Substitutions in an antibody Fv designed against KorC

Target, the KorC repressor protein of Halopseudomonas xinjiangensis: MEIPPPYTPKQAYVPTVSLLPYDGGWQAPDREAVRAVLTKAKLDPRLASDFLGVSRKEVNRWTTGEGDVPFACWALLCWRAGVGFTEVWW

Starting Fv, with heavy and light chains each numbered sequentially: VH: EVQLVQSGPEVKKPGASIKVSCRASGYTFTDYATTWVRQAPGQGLEWMGWISLSIFARNSAQKFQGRVTMTTDTSTSTAYMEVRSLRSDDTAVYYCARMAVGARWANEPVYWGQGTLVTVSS VL: DIVMTQSPLSLPVTLGQPASISCRSSRGPRSRFGKIYVNWFQQRPGQSPRRLIHNVSNRDSGVPDRFSGSGSRTDFTLKISRVEAEDVGVYYCMQTLNFTLTFGQGTKVEIK

Computed backbone of the complex, before any changes:
Amino acid sequence: MEIPPPYTPKQAYVPTVSLLPYDGGWQAPDREAVRAVLTKAKLDPRLASDFLGVSRKEVNRWTTGEGDVPFACWALLCWRAGVGFTEVWW
Amino acid sequence: EVQLVQSGPEVKKPGASIKVSCRASGYTFTDYATTWVRQAPGQGLEWMGWISLSIFARNSAQKFQGRVTMTTDTSTSTAYMEVRSLRSDDTAVYYCARMAVGARWANEPVYWGQGTLVTVSS
Amino acid sequence: DIVMTQSPLSLPVTLGQPASISCRSSRGPRSRFGKIYVNWFQQRPGQSPRRLIHNVSNRDSGVPDRFSGSGSRTDFTLKISRVEAEDVGVYYCMQTLNFTLTFGQGTKVEIK
Repeated sequence: MEIPPPYTPKQAYVPTVSLLPYDGGWQAPDREAVRAVLTKAKLDPRLASDFLGVSRKEVNRWTTGEGDVPFACWALLCWRAGVGFTEVWW
Repeated sequence: EVQLVQSGPEVKKPGASIKVSCRASGYTFTDYATTWVRQAPGQGLEWMGWISLSIFARNSAQKFQGRVTMTTDTSTSTAYMEVRSLRSDDTAVYYCARMAVGARWANEPVYWGQGTLVTVSS
Repeated sequence: DIVMTQSPLSLPVTLGQPASISCRSSRGPRSRFGKIYVNWFQQRPGQSPRRLIHNVSNRDSGVPDRFSGSGSRTDFTLKISRVEAEDVGVYYCMQTLNFTLTFGQGTKVEIK
């Protein structure tokens, strides 16, 4: 087994079930996808709470996996980050 | 000019793994998804999966989930597809292709690599 | 999964004559906004596949106008108005929806 290079950036991939319409089989992403989308959107938990109109505590629950991100919040985060934006969502 | 150049043919034994490379040029690599399709000798085309850095997503056909891994190296504009635990029925030509767009729930291959023959035999 | 079924699987043709290939999907491949993502590919002997037609009827750049695509709902057709020697090969329909791709079995076109 090859040892990977120590500084290769790790790509966090968004599950495609989280990119479906809510009524089309949508499932909430895991914490790793939430963290990746927040990073791509250039949002820390404080900025995300302001953007979404939710508490920082709630955003932190999503990033730690203690709670699922709601669909509407996820769709807005993805839209801000340029992830999964398709004609299907709008 | 859009080009996808794949690694050369390989012969493997059952139980081994193979990692096929696909070097892209002539376009912004991160703007388009890359898909993998295989073709067993005398058989039709079989979709394996795709990877997109424009939306940080990937998807694989259910048949291959668990033993196929797709990755990229953006510094070299190269996509990789690895098949583990090879069996003789994995003998095929493996193609990479650039998809029409980076992000859309319906997407299709447009530009194809030359194919990589992988032969699995004892 | 959506299954794409082609007929015929083998199509011997005379040069200069028309050819027609059918493709049927097991479920309507129409997006909720009315778009249909059915494509046709050509694979000449010893070559990589090449897209001919996208979105049912739109011919790709550089594809001769003797190729045309049509269809609706679950039934799709590729036509070659006058077959030339260079048209020998295998033709595939392909449907994409919900981040997945499904090919038909292929139709082998040969000159008889």

All structures and binding effects were computed, so experiments might show something different.

(1) Heavy I55S with light F33I made predicted binding weaker than that of the starting design. Heavy I55 had grazed target V83 and G84, and light F33 had grazed target W90. The mutant could not be placed reliably, and such faint contacts did not explain the loss.

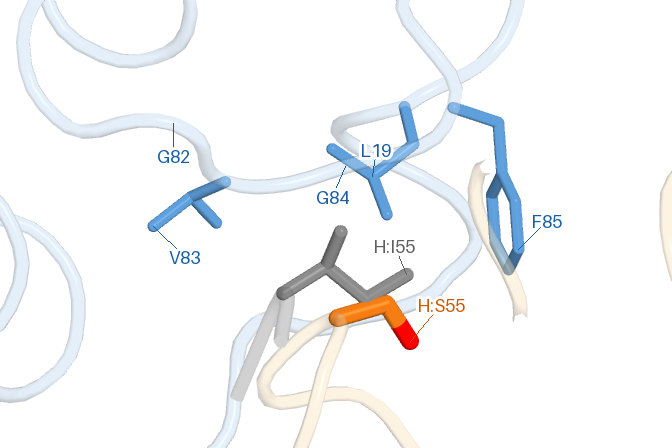
Heavy I55S near target V83 and G84, with the old side chain gray, the new one orange and target residues blue. The close-ups each come from a single predicted structure, whose polar contacts are dashed; the discussion ignores those that don't recur across predictions.

(2) Heavy F56Y with light F33S was predicted to be neutral, and the starting design remained the running best. Tyrosine kept the main-chain hydrogen bond to target V14 and the contact with target K40, so its hydroxyl apparently added little. Light S33 brushed target E87 instead of W90.

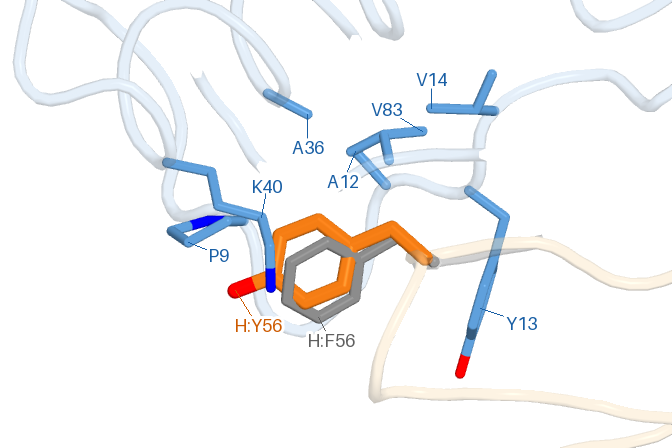
Heavy F56Y beside target V14, A36 and K40.

(3) Heavy A57G and R104A with light R32D underperformed in silico. Light R32 had lain against target P21 and formed a salt bridge with target D23, which an aspartate might repel. Heavy A57 had made only faint contacts and heavy R104 no stable ones. Without a dependable pose for the mutant, the cause stayed uncertain.

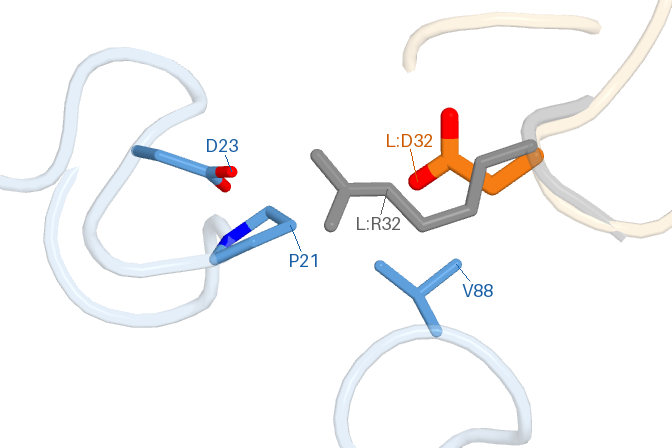
Light R32D, overlaid on the earlier design's pose, near target P21 and D23.

(4) Heavy A57S and W105S with light G34I made predicted binding much stronger, giving a new running best. Where alanine had only skimmed the surface, heavy S57 hydrogen-bonded to the target V14 backbone. Light I34 set a hydrophobic side chain against target P21, which glycine had not engaged. Heavy position 105 lacked stable contacts before and after. The pose shifted, bringing heavy R104 onto target T86 and light R30 onto target G24, while light S31 replaced light R32 against target P21. No single substitution could be credited.

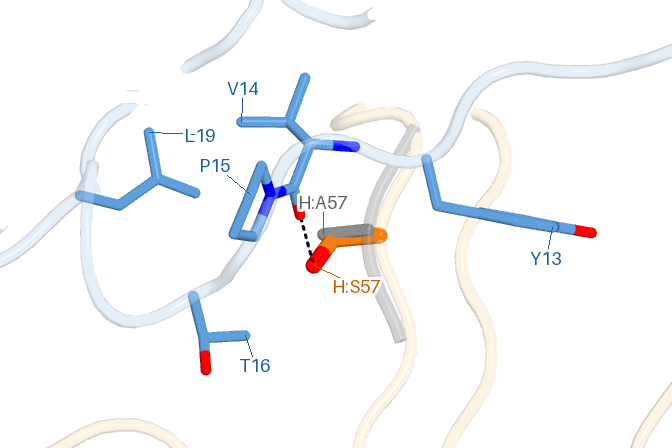
Heavy A57S beside target Y13, V14 and T16.

(5) With heavy S57D and light T96S, computed binding went down sharply. Heavy D57 leaned on target Y13 and lost the bond to target V14. In a shifted pose, heavy F56 also lost its backbone bond to that valine, and heavy I51 and I55 left target Y13 and G84, respectively. Light position 96 still grazed target E87, so a carboxylate beside the paired backbones seemed the likelier cause.

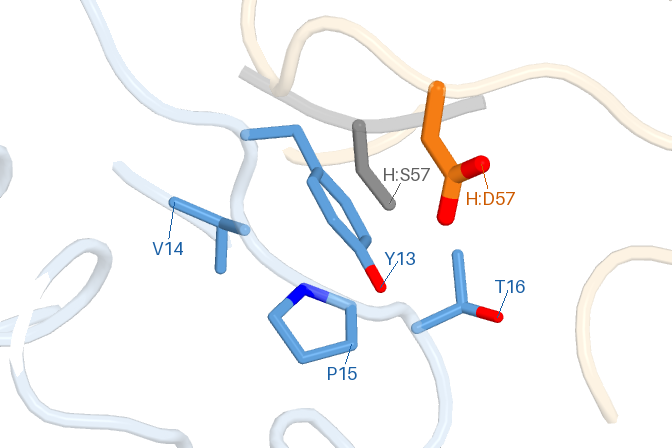
Heavy S57D beside target Y13, V14 and T16.

(6) Heavy V101Y with light R32T was predicted to be strongly deleterious. Light T32 still hydrogen-bonded to target D23 but, being uncharged, could not retain the salt bridge. Heavy Y101 lost valine's slight contact with target T86, heavy R104 left the same residue, and heavy I55 left target G84. Lost charge, added bulk or both could have been responsible.

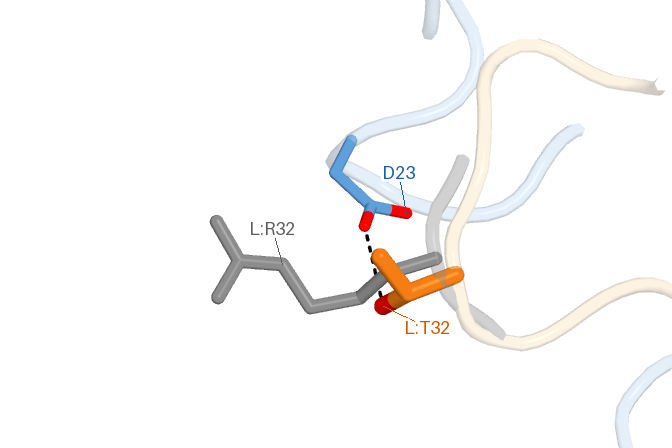
Light R32T opposite target D23.

(7) Heavy F56L with light F33W outperformed the running best in silico and replaced it. Heavy F56 had rested on target Q11 and K40, whereas leucine settled against target V14 and A36, plausibly a better match for an aliphatic side chain. The ring at light position 33 likewise moved from charged target D23 to nonpolar P21. The backbone bonds to target V14 and W90 persisted.

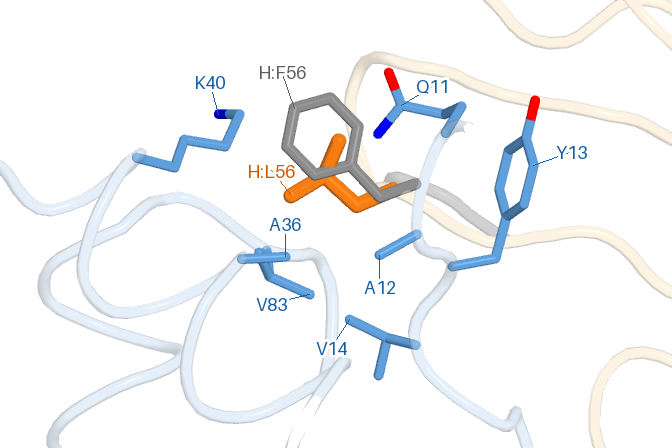
Heavy F56L among target Q11, V14, A36 and K40.

(8) The mutant carrying heavy L56F and S105G with light W33F was expected to be a much weaker binder. Heavy F56 returned to target Q11 and K40, and light F33 traded target P21 for D23 and W90. Heavy S105 had by now formed hydrogen bonds with target E87, which glycine lost, and heavy R104 slipped off target T86. Removing the hydroxyl may have compounded the two reversions.

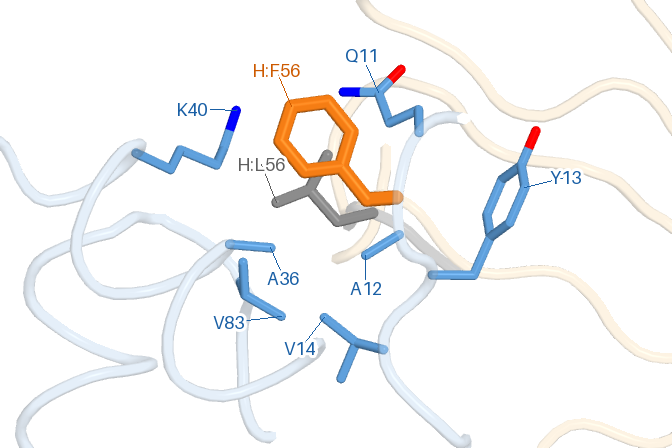
Heavy L56F among target Q11, V14, A36 and K40.

(9) With heavy I55L and E108R, computed binding went up, and this mutant became the running best. Leucine lay against target G84 as isoleucine had, heavy position 108 had no persistent target contact in either form, and light R30 lost a contact with target G25. These contacts did not account for the gain.

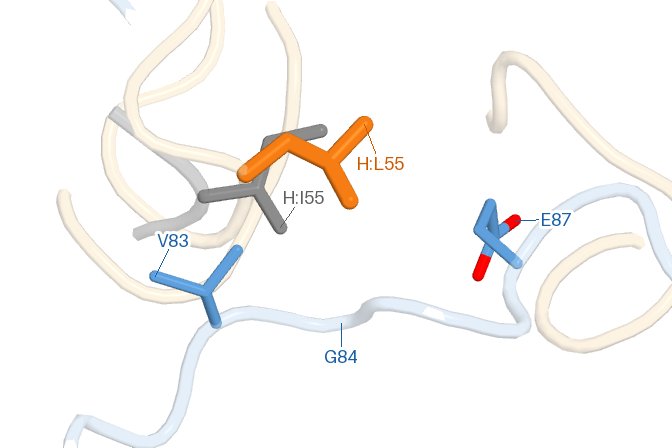
Heavy I55L near target V83, G84 and E87.

(10) Heavy S57H and V101I with light Y37I made predicted binding far weaker. Heavy S57 only skimmed the target in the running best, while histidine hydrogen-bonded to target T16 and pressed on T16 and L19. However, heavy W50 lost target T16 and heavy L55 lost target G84, suggesting that the larger residue displaced its neighbors. Light I37 met target V88 instead of W90, and heavy I101 lost valine's faint contacts.

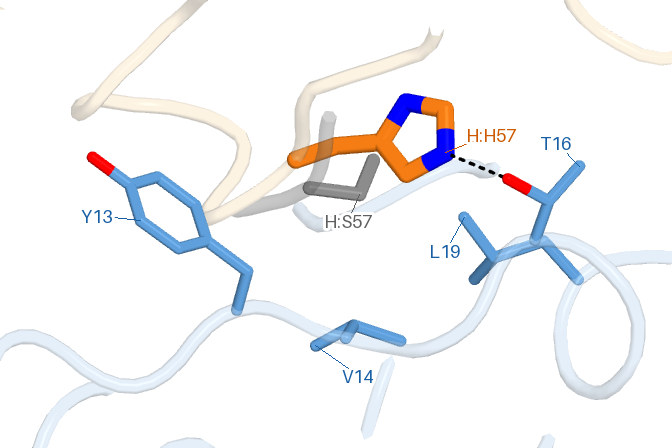
Heavy S57H beside target T16 and L19.

(11) Heavy L56E with light S31G and W33F underperformed by a wide margin in silico. No trustworthy pose emerged. Heavy L56 had occupied a nonpolar patch of target V14, A36 and V83, where burying a carboxylate would probably be costly. Light S31 had hydrogen-bonded to target D23, and both it and light W33 had contacted target P21, so those substitutions may also have contributed.

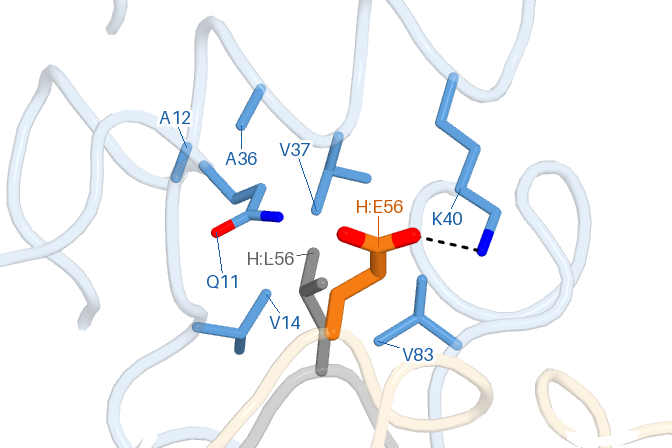
Heavy L56E among target V14, A36 and V83.

(12) Heavy S57R with light I34T was predicted to be highly deleterious. Arginine reached target L19 and bonded to the target V83 backbone, but heavy W50, L55 and L56 lost their packing against target T16, G84 and V14, respectively. As with histidine, new contacts seemed to come at the neighbors' expense. The smaller, more polar light T34 kept target P21 but no longer bridged to target V88.

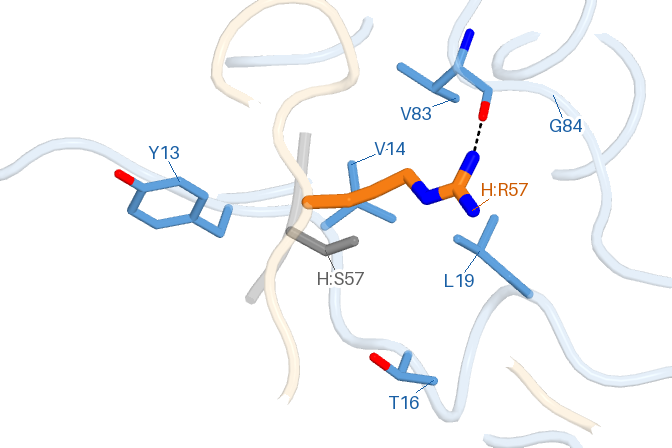
Heavy S57R near target L19, V83 and G84.

(13) For heavy S57M with light I34L and Y37T, computed binding went down steeply. Methionine contacted target L19 and G84, and again heavy W50 and L55 lost target T16 and G84, pointing to size rather than charge. Light L34 kept target P21 but exchanged V88 for E87 and W89. Light T37, presumably too short, lost the contact that tyrosine had made with target W90.

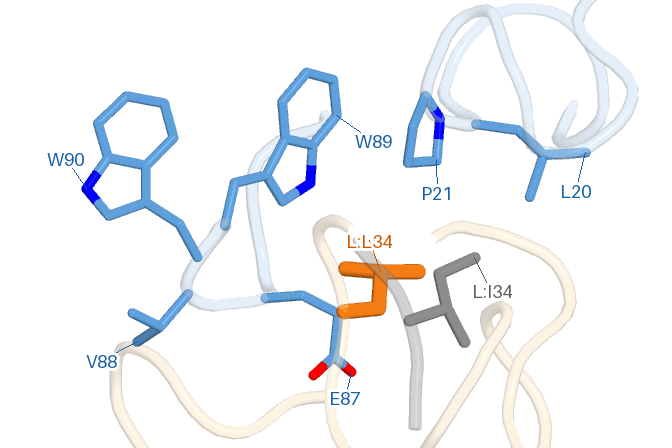
Light I34L among target P21, E87, V88 and W89.

(14) Heavy L56M with light I34W and F99N was expected to yield a far weaker binder. Heavy M56 and light W34 kept their predecessors' contacts, with the former adding target A12 and K40 and the latter target L20. Light N99, however, touched only target F85, abandoning the largely hydrophobic surface of target T16, L19, L20 and V88. Heavy W50 also left target T16. These losses probably outweighed the additions.

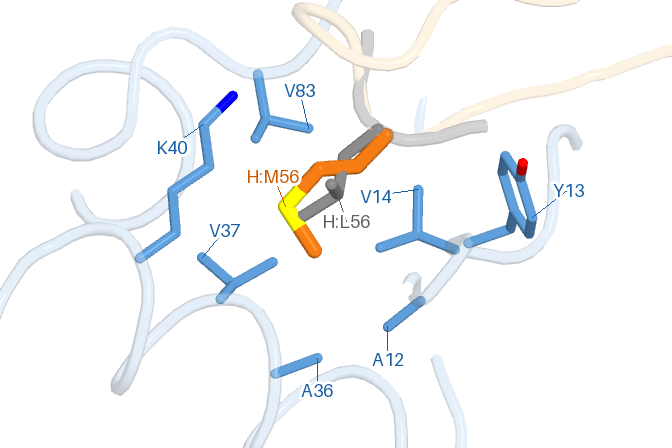
Heavy L56M among target A12, V14, A36, K40 and V83.

(15) Heavy A100M with light F99L gave weaker predicted binding. Leucine retained target T16, L19 and V88 but missed L20, consistent with a ring covering this surface better. Heavy M100 lost alanine's marginal contact with target E87, heavy G102 lost its bond to that residue, and heavy R104 no longer rested on target T86, so either substitution could have mattered.

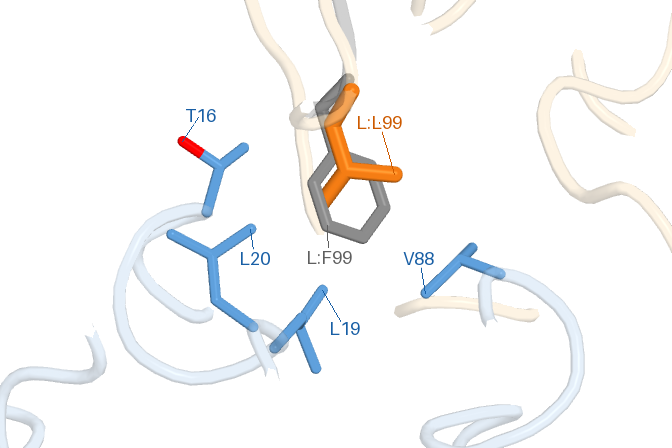
Light F99L facing target T16, L19, L20 and V88.

(16) Heavy I51V, S54T and L55P greatly underperformed in silico. The shorter valine hardly reached target Y13, threonine lost serine's main-chain bond to target G84, and proline sat on target V83 instead of G84. Backbone bonds from heavy G102 and R104 to target E87 also disappeared. Proline's constrained backbone may have reshaped CDR-H2, although its effect was not isolated.

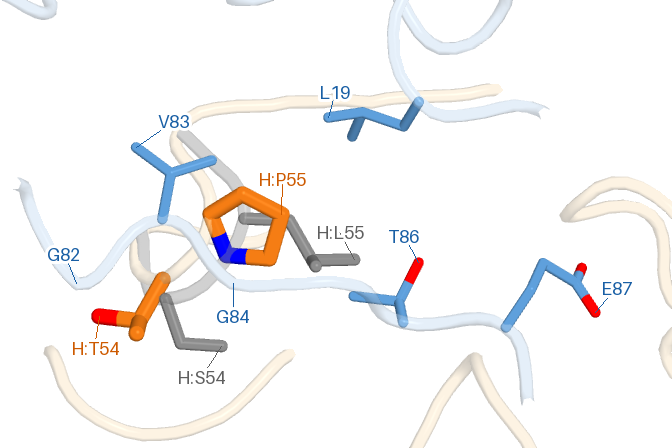
Heavy L55P and S54T near target G82, V83 and G84.

(17) Heavy S57G with heavy R104S was predicted to be deleterious. Heavy S104 preserved the packing and main-chain bond with target E87, but lost arginine's hydrogen bonds to the backbone of target T86, W89 and W90, which likely required a long side chain rich in donors. Heavy G57 gave up only glancing contacts with target T16 and L19.

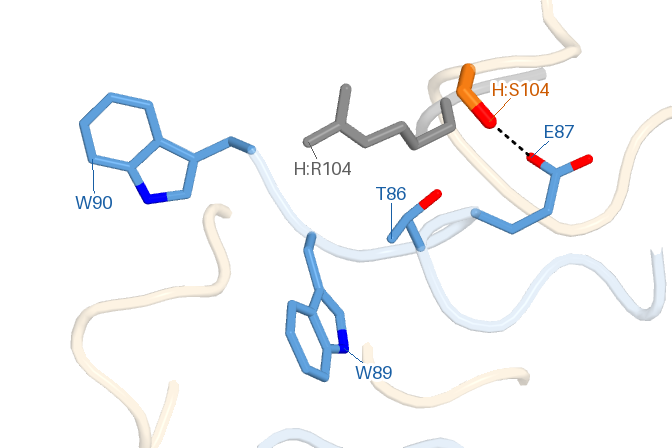
Heavy R104S near target T86, E87, W89 and W90.

The best design overall was mutant 9, with predicted binding far stronger than at the start and a confidently modelled interface. It carried heavy I55L, F56L, A57S, W105S and E108R, and light F33W and G34I.

Final sequence: VH: EVQLVQSGPEVKKPGASIKVSCRASGYTFTDYATTWVRQAPGQGLEWMGWISLSLLSRNSAQKFQGRVTMTTDTSTSTAYMEVRSLRSDDTAVYYCARMAVGARSANRPVYWGQGTLVTVSS VL: DIVMTQSPLSLPVTLGQPASISCRSSRGPRSRWIKIYVNWFQQRPGQSPRRLIHNVSNRDSGVPDRFSGSGSRTDFTLKISRVEAEDVGVYYCMQTLNFTLTFGQGTKVEIK

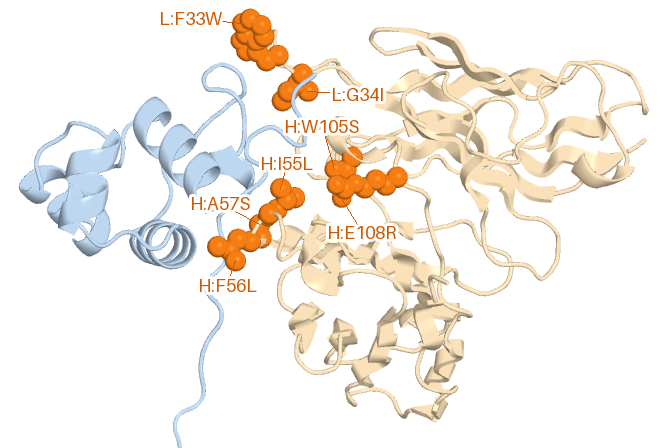
The final complex, with the target pale blue, the binder pale orange and side chains that differ from the start as orange spheres.

In the heavy chain, the predictions favored main-chain pairing with target V14, G84 and E87, supported by closely fitting side chains. These were leucine at heavy 56 against target V14, A36 and V83, leucine at heavy 55 on target G84, heavy W50 on target T16, and heavy I51 and R58 on target Y13. They also favored a small serine at heavy 57, arginine at heavy 104 to reach the target's C-terminal backbone, and serine at heavy 105 to bond with target E87.

In the light chain, they favored W33 and I34 over target P21, S31 and R32 beside target D23, Y37 against target W90, and an aromatic F99 across target T16, L19, L20 and V88. They disfavored bulky or acidic residues at heavy 57, an acid at heavy 56 or light 32, proline at heavy 55, and smaller side chains at heavy 104 or light 37 and 99. Because every mutant combined substitutions, these preferences at single positions remained inferences.